# Side-chain requirements of a minibinder for Fusobacterium dUTP diphosphatase

A protein surface that mixes oily and charged groups poses a double problem: a binder must cover the hydrophobic side chains without stranding the neighboring charges away from water. The largely helical site studied here, on dUTP diphosphatase from Fusobacterium, was such a surface. Replacements in a 69-residue minibinder were examined one at a time, each made in the best design so far and compared with it. All structures and binding effects were computed, and none was tested by experiment.

Target sequence: MQIKKPETFEELLELQRILDENTTKTRENGFTPRQRNEIDIILSLDDELQEWLKELPSELNFKTWKQKEYSRDKEHEEITDILFFILQLTNYEEFYKIPFKKSFDDWVEPKIKTVYETELEARKIIVYFFKKDLYHEQFRDDILEDYKMLCNWRKFSKQDILDKYFEKWQKNMERINKDWTLKK

Starting binder sequence: MSLAEQIEAAKTKEEREAVIAAFKLVKAALRGQIELEDVKAKLDSNAPLTVKSVFKEVMDFYDSMKGYQ

This is the structural model for those sequences.
């Protein structure tokens, strides 16, 4: 496969599959990572949601006592990392492929303004629904819609996410090749 | 009764699917994808009682989030 910046959901899934196959191989020291199951992926998604929350601007950050300088680029990185795990979930369980492809293809800004009165209210609603859908199997096929809502709220476009995904994918692949020697 | 409990209590596949669809409609309204008043109209006119209860619970939750808590 020729490696290029992804434009389609299928191209994203293929890039993610390549990355995940390389991270699960037996390493030179004999270590073989345990096979990840759906719950492992769900927990990784939730963990990354928390990492993104930690990168919000001070007025929206739950760590009210911190004097951390806001970095748009760091937020961009963390919100993009959530997509990595959504793609991993999709490759793990094909049930999600059709609804997530449809959601990805339909990715546009909402035509109707959200009903939120404040940004803190928006954060409360968005995070609540994401976590609720993540841990309730019957709603988990809505996760990419929840992700799009996070992105739209923080003003990261579809293209912003695609660009950062490919940048981080390349860095992750370089780290694997340099830092790990995979057992043949 | 929570949404998960209402889904588990639903006696038919159709009731369960209706509860799930109602919740997804309210979420779509909160995301700005559709008007909240359109959701109310759809649910009030054709929904089974269990779906109307879910709609009320989600709207009560939404209203509580607007108020200072």
């Amino acid at each position: 496969m020729q490696i290029k910046k992804p434009e389609t959901f299928e191209e994203l899934l293929e890039l993610q599959r390549i990355l995940d196959e390389n991270t699960t191989k037996t390493r030179e020291n004999g270590f073989t990572p345990r096979q990840r199951n759906e719950i492992d992926i769900i927990l990784s998604l939730d963990d990354e949601l928390q990492e993104w929350l930690k990168e919000l601007p001070s007025e929206l950050n739950f760590k009210t006592w911190k004097q951390k300088e806001y970095s748009r680029d760091k937020e961009h990185e963390e919100i993009t990392d959530i997509l990595f795990f959504i793609l991993q979930l999709t490759n793990y369980e094909e049930f999600y492929k059709i609804p997530f492809k449809k959601s990805f293809d339909d990715w546009v800004e909402p035509k109707i303004k959200t009903v939120y009165e404040t940004e803190l209210e928006a954060r409360k609603i968005i995070v609540y629904f994401f976590k609720k859908d993540l841990y309730h199997e019957q709603f988990r096929d809505d996760i990419l819609e929840d992700y799009k809502m996070l992105c739209n709220w923080r003003k990261f476009s579809k293209q912003d996410i695609l660009d950062k995904y490919f940048e981080k994918w390349q860095k992750n692949m370089e780290r694997i090749n340099k830092d790990w020697t995979l057992k043949k | 009764m929570s949404l998960a409990e209402q889904i588990e209590a639903a006696k038919t596949k159709e009731e369960r699917e209706a509860v799930i669809a109602a919740f997804k409609l309210v979420k779509a309204a909160l995301r700005g994808q559709i008007e909240l008043e359109d959701v109310k109209a759809k649910l009030d006119s054709n929904a089974p009682l269990t779906v109307k209860s879910v709609f009320k619970e989600v709207m009560d939750f939404y209203d509580s989030m607007k108020g200072y808590q």

## 1. Lys27 to Leu

Leu replaced Lys27 in the binder's second helix. The starting design had no reliable pose, so no contacts could be assigned to the lysine. The variant was a poorer predicted binder. It too lacked a reliable pose, which left the cost of removing this charge unexplained.

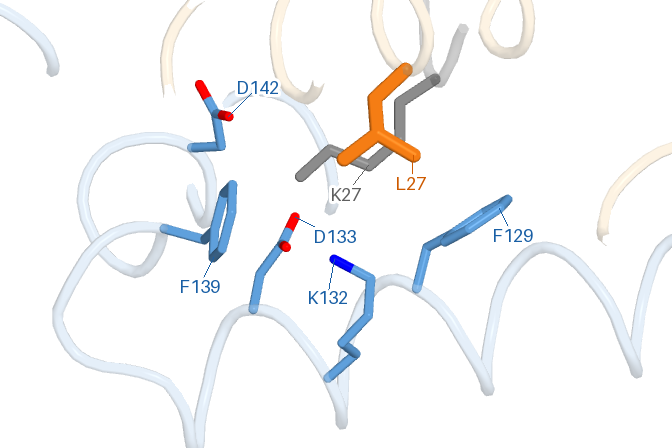
Binder Lys27 to Leu near target Phe129, Asp133 and Asp142, with the old side chain gray, the new one orange and target residues blue. Each close-up shows one of several predicted models, with close polar atoms joined by dashes; some don't hold up in repeat predictions, and the text doesn't count them.

## 2. Gln33 to Asp

Binder Gln33, a loop residue whose contacts were likewise uncertain, became Asp. Predicted affinity rose, and this variant became the best design so far. The model now placed Asp33 near target Glu145. Since like charges repel, that contact did not account for the gain.

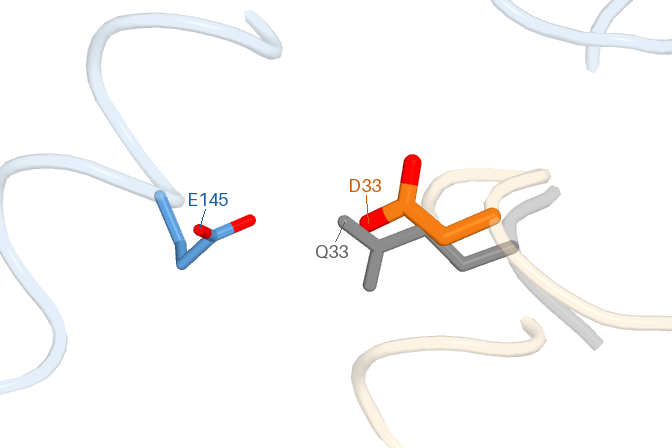
Binder Gln33 to Asp, with target Glu145.

## 3. Lys42 to Tyr

In the binder's third helix, Lys42, which made no consistent contact with the target, was changed to Tyr. Computed binding went down sharply, and the pose became uncertain. The lysine may have supported the binder's own fold, although the contacts offered no explanation.

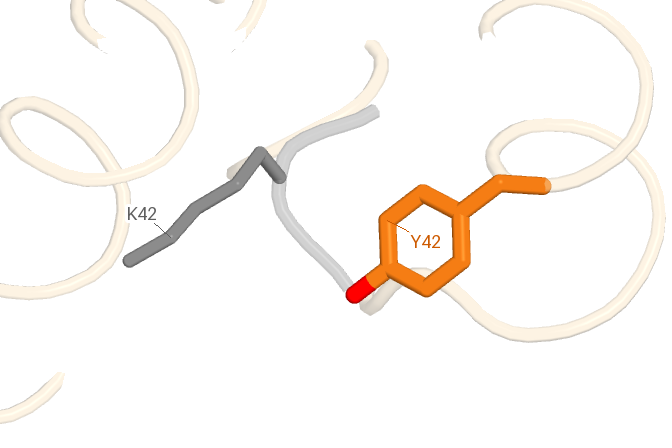
Binder Lys42 to Tyr, laid onto the earlier pose, with no target residue close enough to draw.

## 4. Glu57 to Gln

Glu57, in the binder's fourth helix, also had no lasting target contact and was replaced by its neutral counterpart, Gln. The result was a much poorer predicted binder with no dependable pose. Any role for the lost charge was presumably indirect.

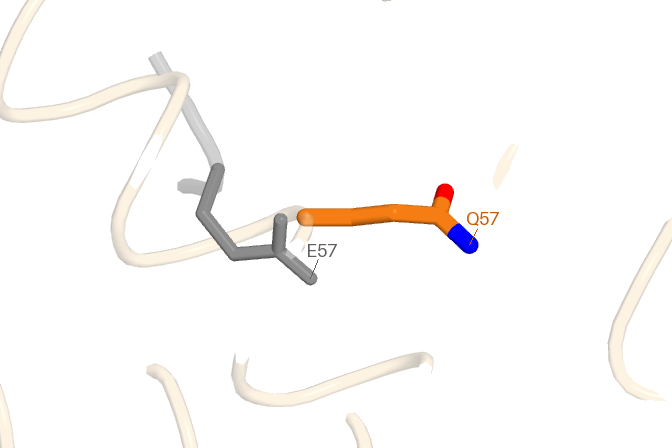
Binder Glu57 to Gln, with no target residue within drawing range.

## 5. Ser45 to Pro

Pro was substituted for binder Ser45, a loop residue without a regular partner on the target. Predicted affinity rose greatly, and Pro45 joined Asp33 in the best design so far.

The proline made no consistent contact either, but packing changed elsewhere. Binder Met59 settled against target Phe129, while binder Ile20, Val51 and Tyr62 left target Phe139, Tyr116 and Tyr128, respectively. Proline restricts the backbone, so a stiffer loop may have positioned the fourth helix more favorably.

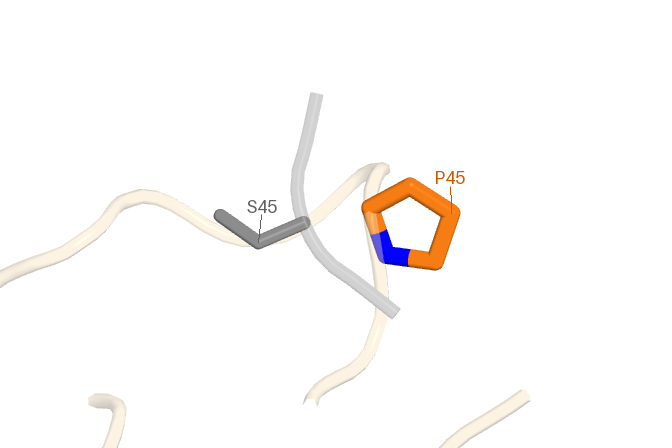
Binder Ser45 to Pro, with no target residue near enough to show.

## 6. Gly32 to Trp

Binder Gly32, in a loop that grazed target Pro110, Lys111, Ile112 and Val115, became Trp. Computed binding dropped steeply.

The indole lay against target Pro110, Lys148, Met149 and Asn152. Binder Arg31 gained a salt bridge to target Asp133, while binder Asp63 lost its bridge to target Lys132. The added bulk, or the loss of glycine's backbone freedom, probably disturbed the wider fit.

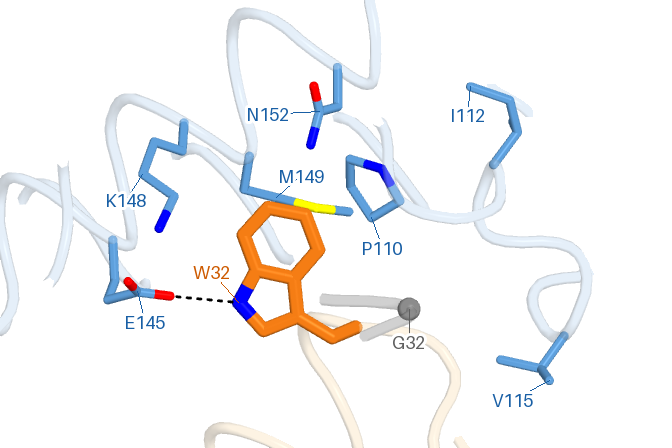
Binder Gly32 to Trp, with target residues including Pro110, Lys148, Met149 and Asn152.

## 7. Glu35 to Asp

The binder's loop residue Glu35, which rested against target Ile112, was shortened to Asp. Predicted affinity was essentially unchanged, and Glu35 was kept. Asp no longer reliably reached the target, and the backbone hydrogen bond between binder Met65 and target His136 disappeared. Neither contact seemed indispensable.

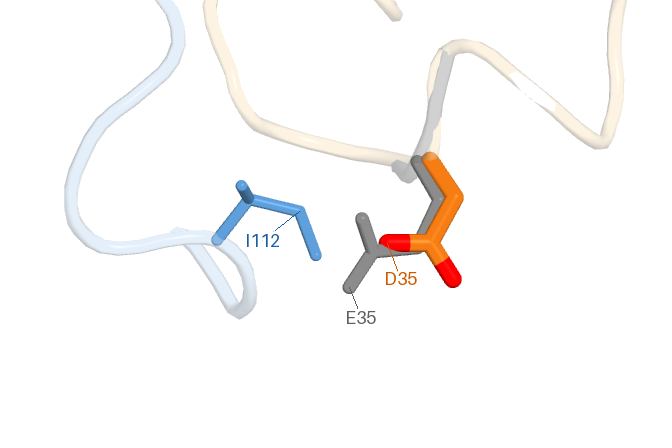
Binder Glu35 to Asp, with target Ile112.

## 8. Tyr68 to Arg

Near the binder's C terminus, Tyr68 brushed target Gln138 and was exchanged for Arg. Computed binding held about level, so Tyr68 stayed. Arg touched the same glutamine just as lightly, suggesting that this position was too peripheral for ring or charge to matter much.

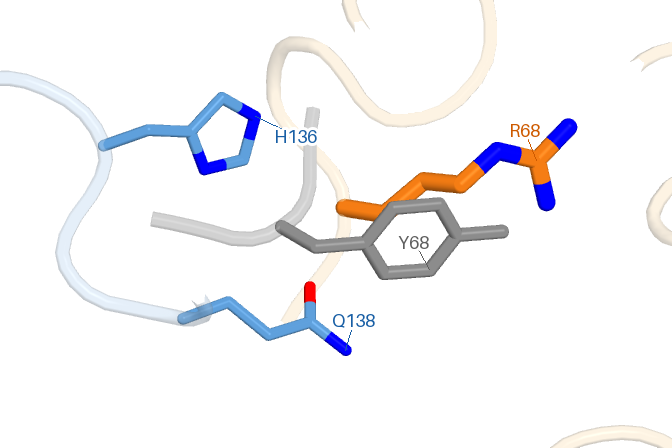
Binder Tyr68 to Arg, with target His136 and Gln138.

## 9. Gln69 to Lys

Lys replaced the binder's terminal Gln69, which skimmed target Tyr135, His136 and Glu137. The variant was neither a better nor a poorer predicted binder and was not adopted. Lys69 only grazed target Gln138, as might be expected of a loosely held chain end.

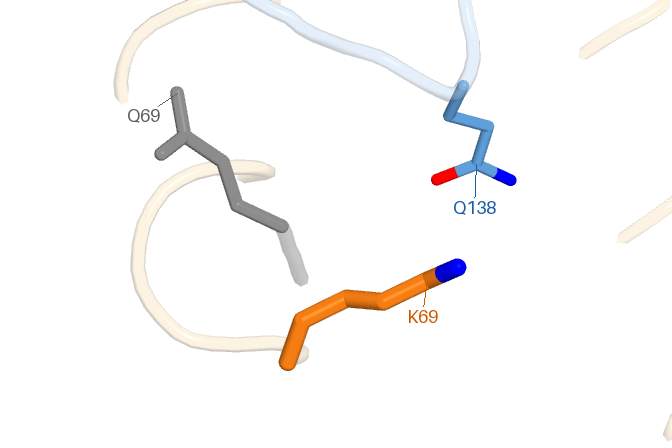
Binder Gln69 to Lys beside target Gln138, with the old binder laid onto the new pose.

## 10. Arg31 to Asn

Arg31, in the binder's second helix, was changed to Asn. The arginine had packed against target Phe129, Glu145 and Met149 and formed salt bridges with Asp142 and Asp146. Predicted affinity fell heavily.

Asn31 retained only the Met149 contact. Binder Lys27 picked up target Asp146, but binder Met59, Asp63 and Met65 lost their links to target Phe129, Lys132 and His136, respectively. A short, neutral amide apparently supplied neither the reach nor the charge that suited this acidic patch.

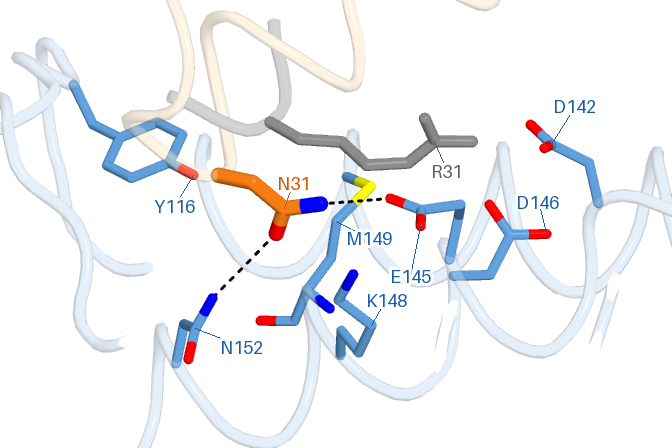
Binder Arg31 to Asn, with target residues including Asp142, Glu145, Asp146 and Met149.

## 11. Arg31 to Phe

The same binder arginine, spanning target Phe129 and the nearby carboxylates, was next replaced by Phe. This was a far poorer predicted binder, and no credible pose emerged. Together with the Asn variant, it suggested that the position needed a long, positive side chain, for which hydrophobic bulk was no substitute.

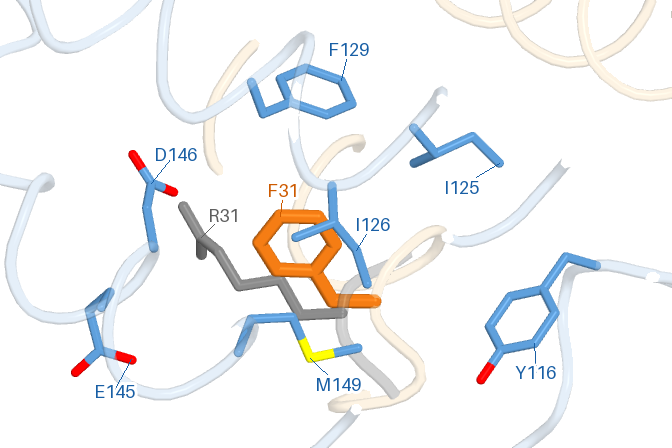
Binder Arg31 to Phe, with target residues including Phe129, Glu145, Asp146 and Met149.

## 12. Phe55 to Ile

From the binder's fourth helix, Phe55 lay across target Lys124, Ile125, Tyr128 and Phe129. With Ile in its place, computed binding went down.

Ile55 reached only Ile125. Binder Tyr62 gained packing against target Tyr128 and Phe129, but binder Arg31 and Met59 left Phe129, and the bridge from binder Asp63 to target Lys132 broke. The branched side chain probably could not cover as much surface as the flat ring.

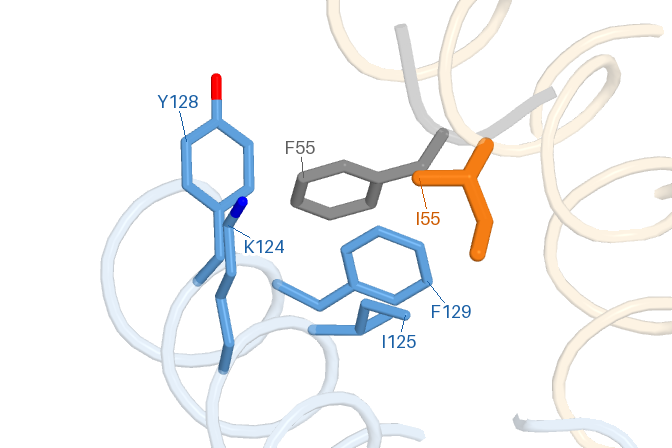
Binder Phe55 to Ile, with target Lys124, Ile125, Tyr128 and Phe129.

## 13. Phe55 to Ala

Binder Phe55, seated on that same largely hydrophobic patch, was then cut back to Ala. Predicted affinity fell a long way.

Ala55 also touched only target Ile125. Binder Val51 and Met59 found packing on target Tyr116 and Ile125, respectively, while binder Arg31 gave up target Phe129, Asp142 and Asp146 and formed a bridge to Glu145. The trend from Phe through Ile to Ala suggested that a large side chain both filled the patch and kept other contacts aligned.

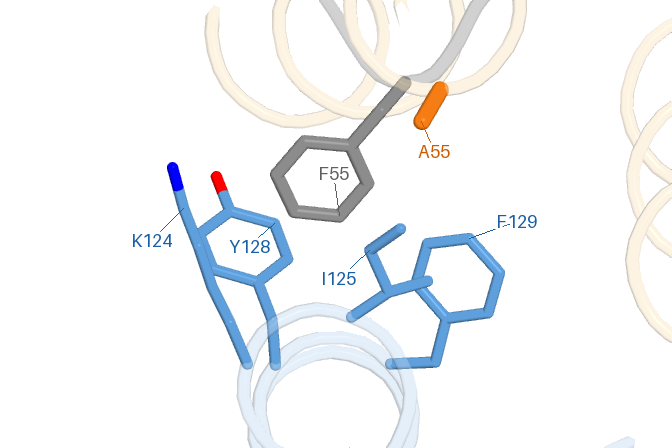
Binder Phe55 to Ala, with target Lys124, Ile125, Tyr128 and Phe129.

## 14. Leu30 to Phe

Leu30, in the binder's second helix, packed against target Phe129 and made a backbone hydrogen bond to Tyr116. Its replacement by Phe gave a much poorer predicted binder.

The new ring contacted target Val115, Ile125 and Phe129, but the pose shifted and the hydrogen bond vanished. Binder Arg31 and Phe55 both lost Phe129, and target Asp146 changed partners from Arg31 to Lys27. New contacts from binder Ile20 to target Phe139 and from Arg31 to target Glu145 did not compensate. The ring was probably too large for the space.

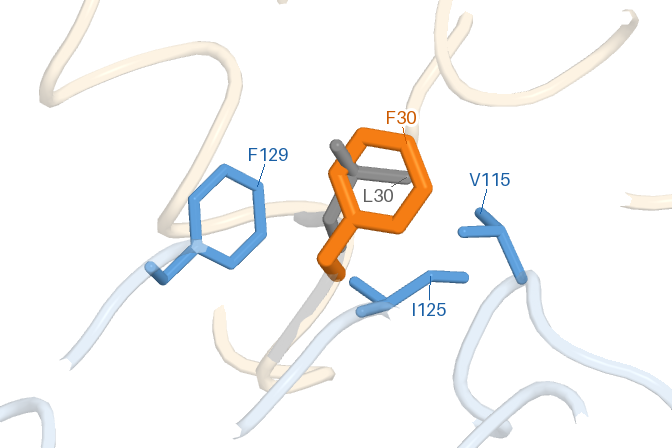
Binder Leu30 to Phe, with target Val115, Ile125 and Phe129.

## 15. Lys24 to Arg

Lys24, also in the binder's second helix, formed a salt bridge with target Asp141 and rested against Asp142. It was replaced by Arg. Computed binding went down severely, leaving no trustworthy pose. Because the charge was preserved, the broader guanidinium group may have fitted badly, though no contacts were available to confirm this.

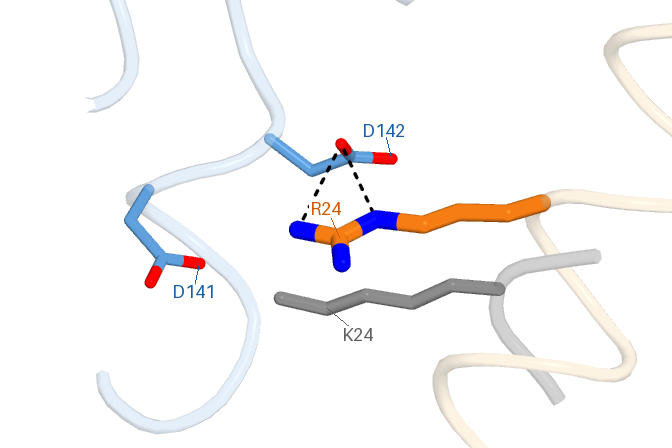
Binder Lys24 to Arg, with target Asp141 and Asp142.

## What the predictions favor at this site

The best design overall carried Gln33 to Asp and Ser45 to Pro. It was a far better predicted binder than the starting design, with a confidently modeled interface.

Final binder sequence: MSLAEQIEAAKTKEEREAVIAAFKLVKAALRGDIELEDVKAKLDPNAPLTVKSVFKEVMDFYDSMKGYQ

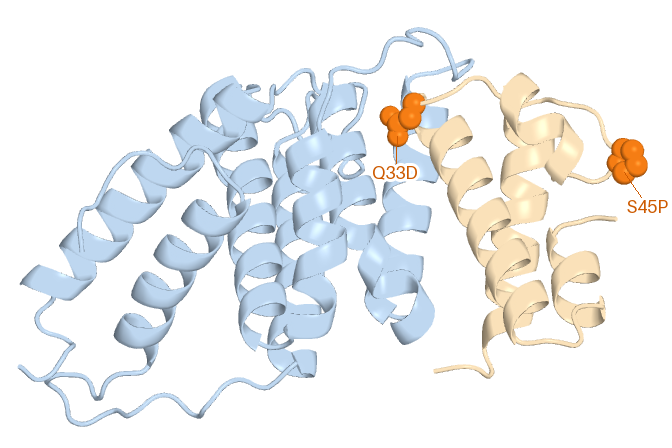
The final complex, with the target pale blue, the binder pale orange and side chains that differ from the start as orange spheres.

The predictions favored a hydrophobic center around target Phe129, built from binder Leu30, Phe55, Val58 and Met59, with a broad ring at position 55 and the more compact leucine at 30. Binder Phe23, Phe61, Tyr62 and Met65 covered target Phe139, although none was varied.

Beside this center, the models favored long, positive binder side chains facing the target's acids: Lys24 at Asp141, Lys27 at Asp133 and Asp142, and Arg31 at Asp142 and Asp146. Binder Asp63 supplied the opposite charge for target Lys132. In the binder's loops, Gly32, Asp33 and Pro45 were preferred, while positions 35, 68 and 69 tolerated the replacements tried.

The predictions argued against enlarging binder positions 30 and 32, shrinking 55, neutralizing 27 or 31, or treating Arg as equivalent to Lys at 24. They also favored keeping binder Lys42 and Glu57, even though neither consistently touched the target.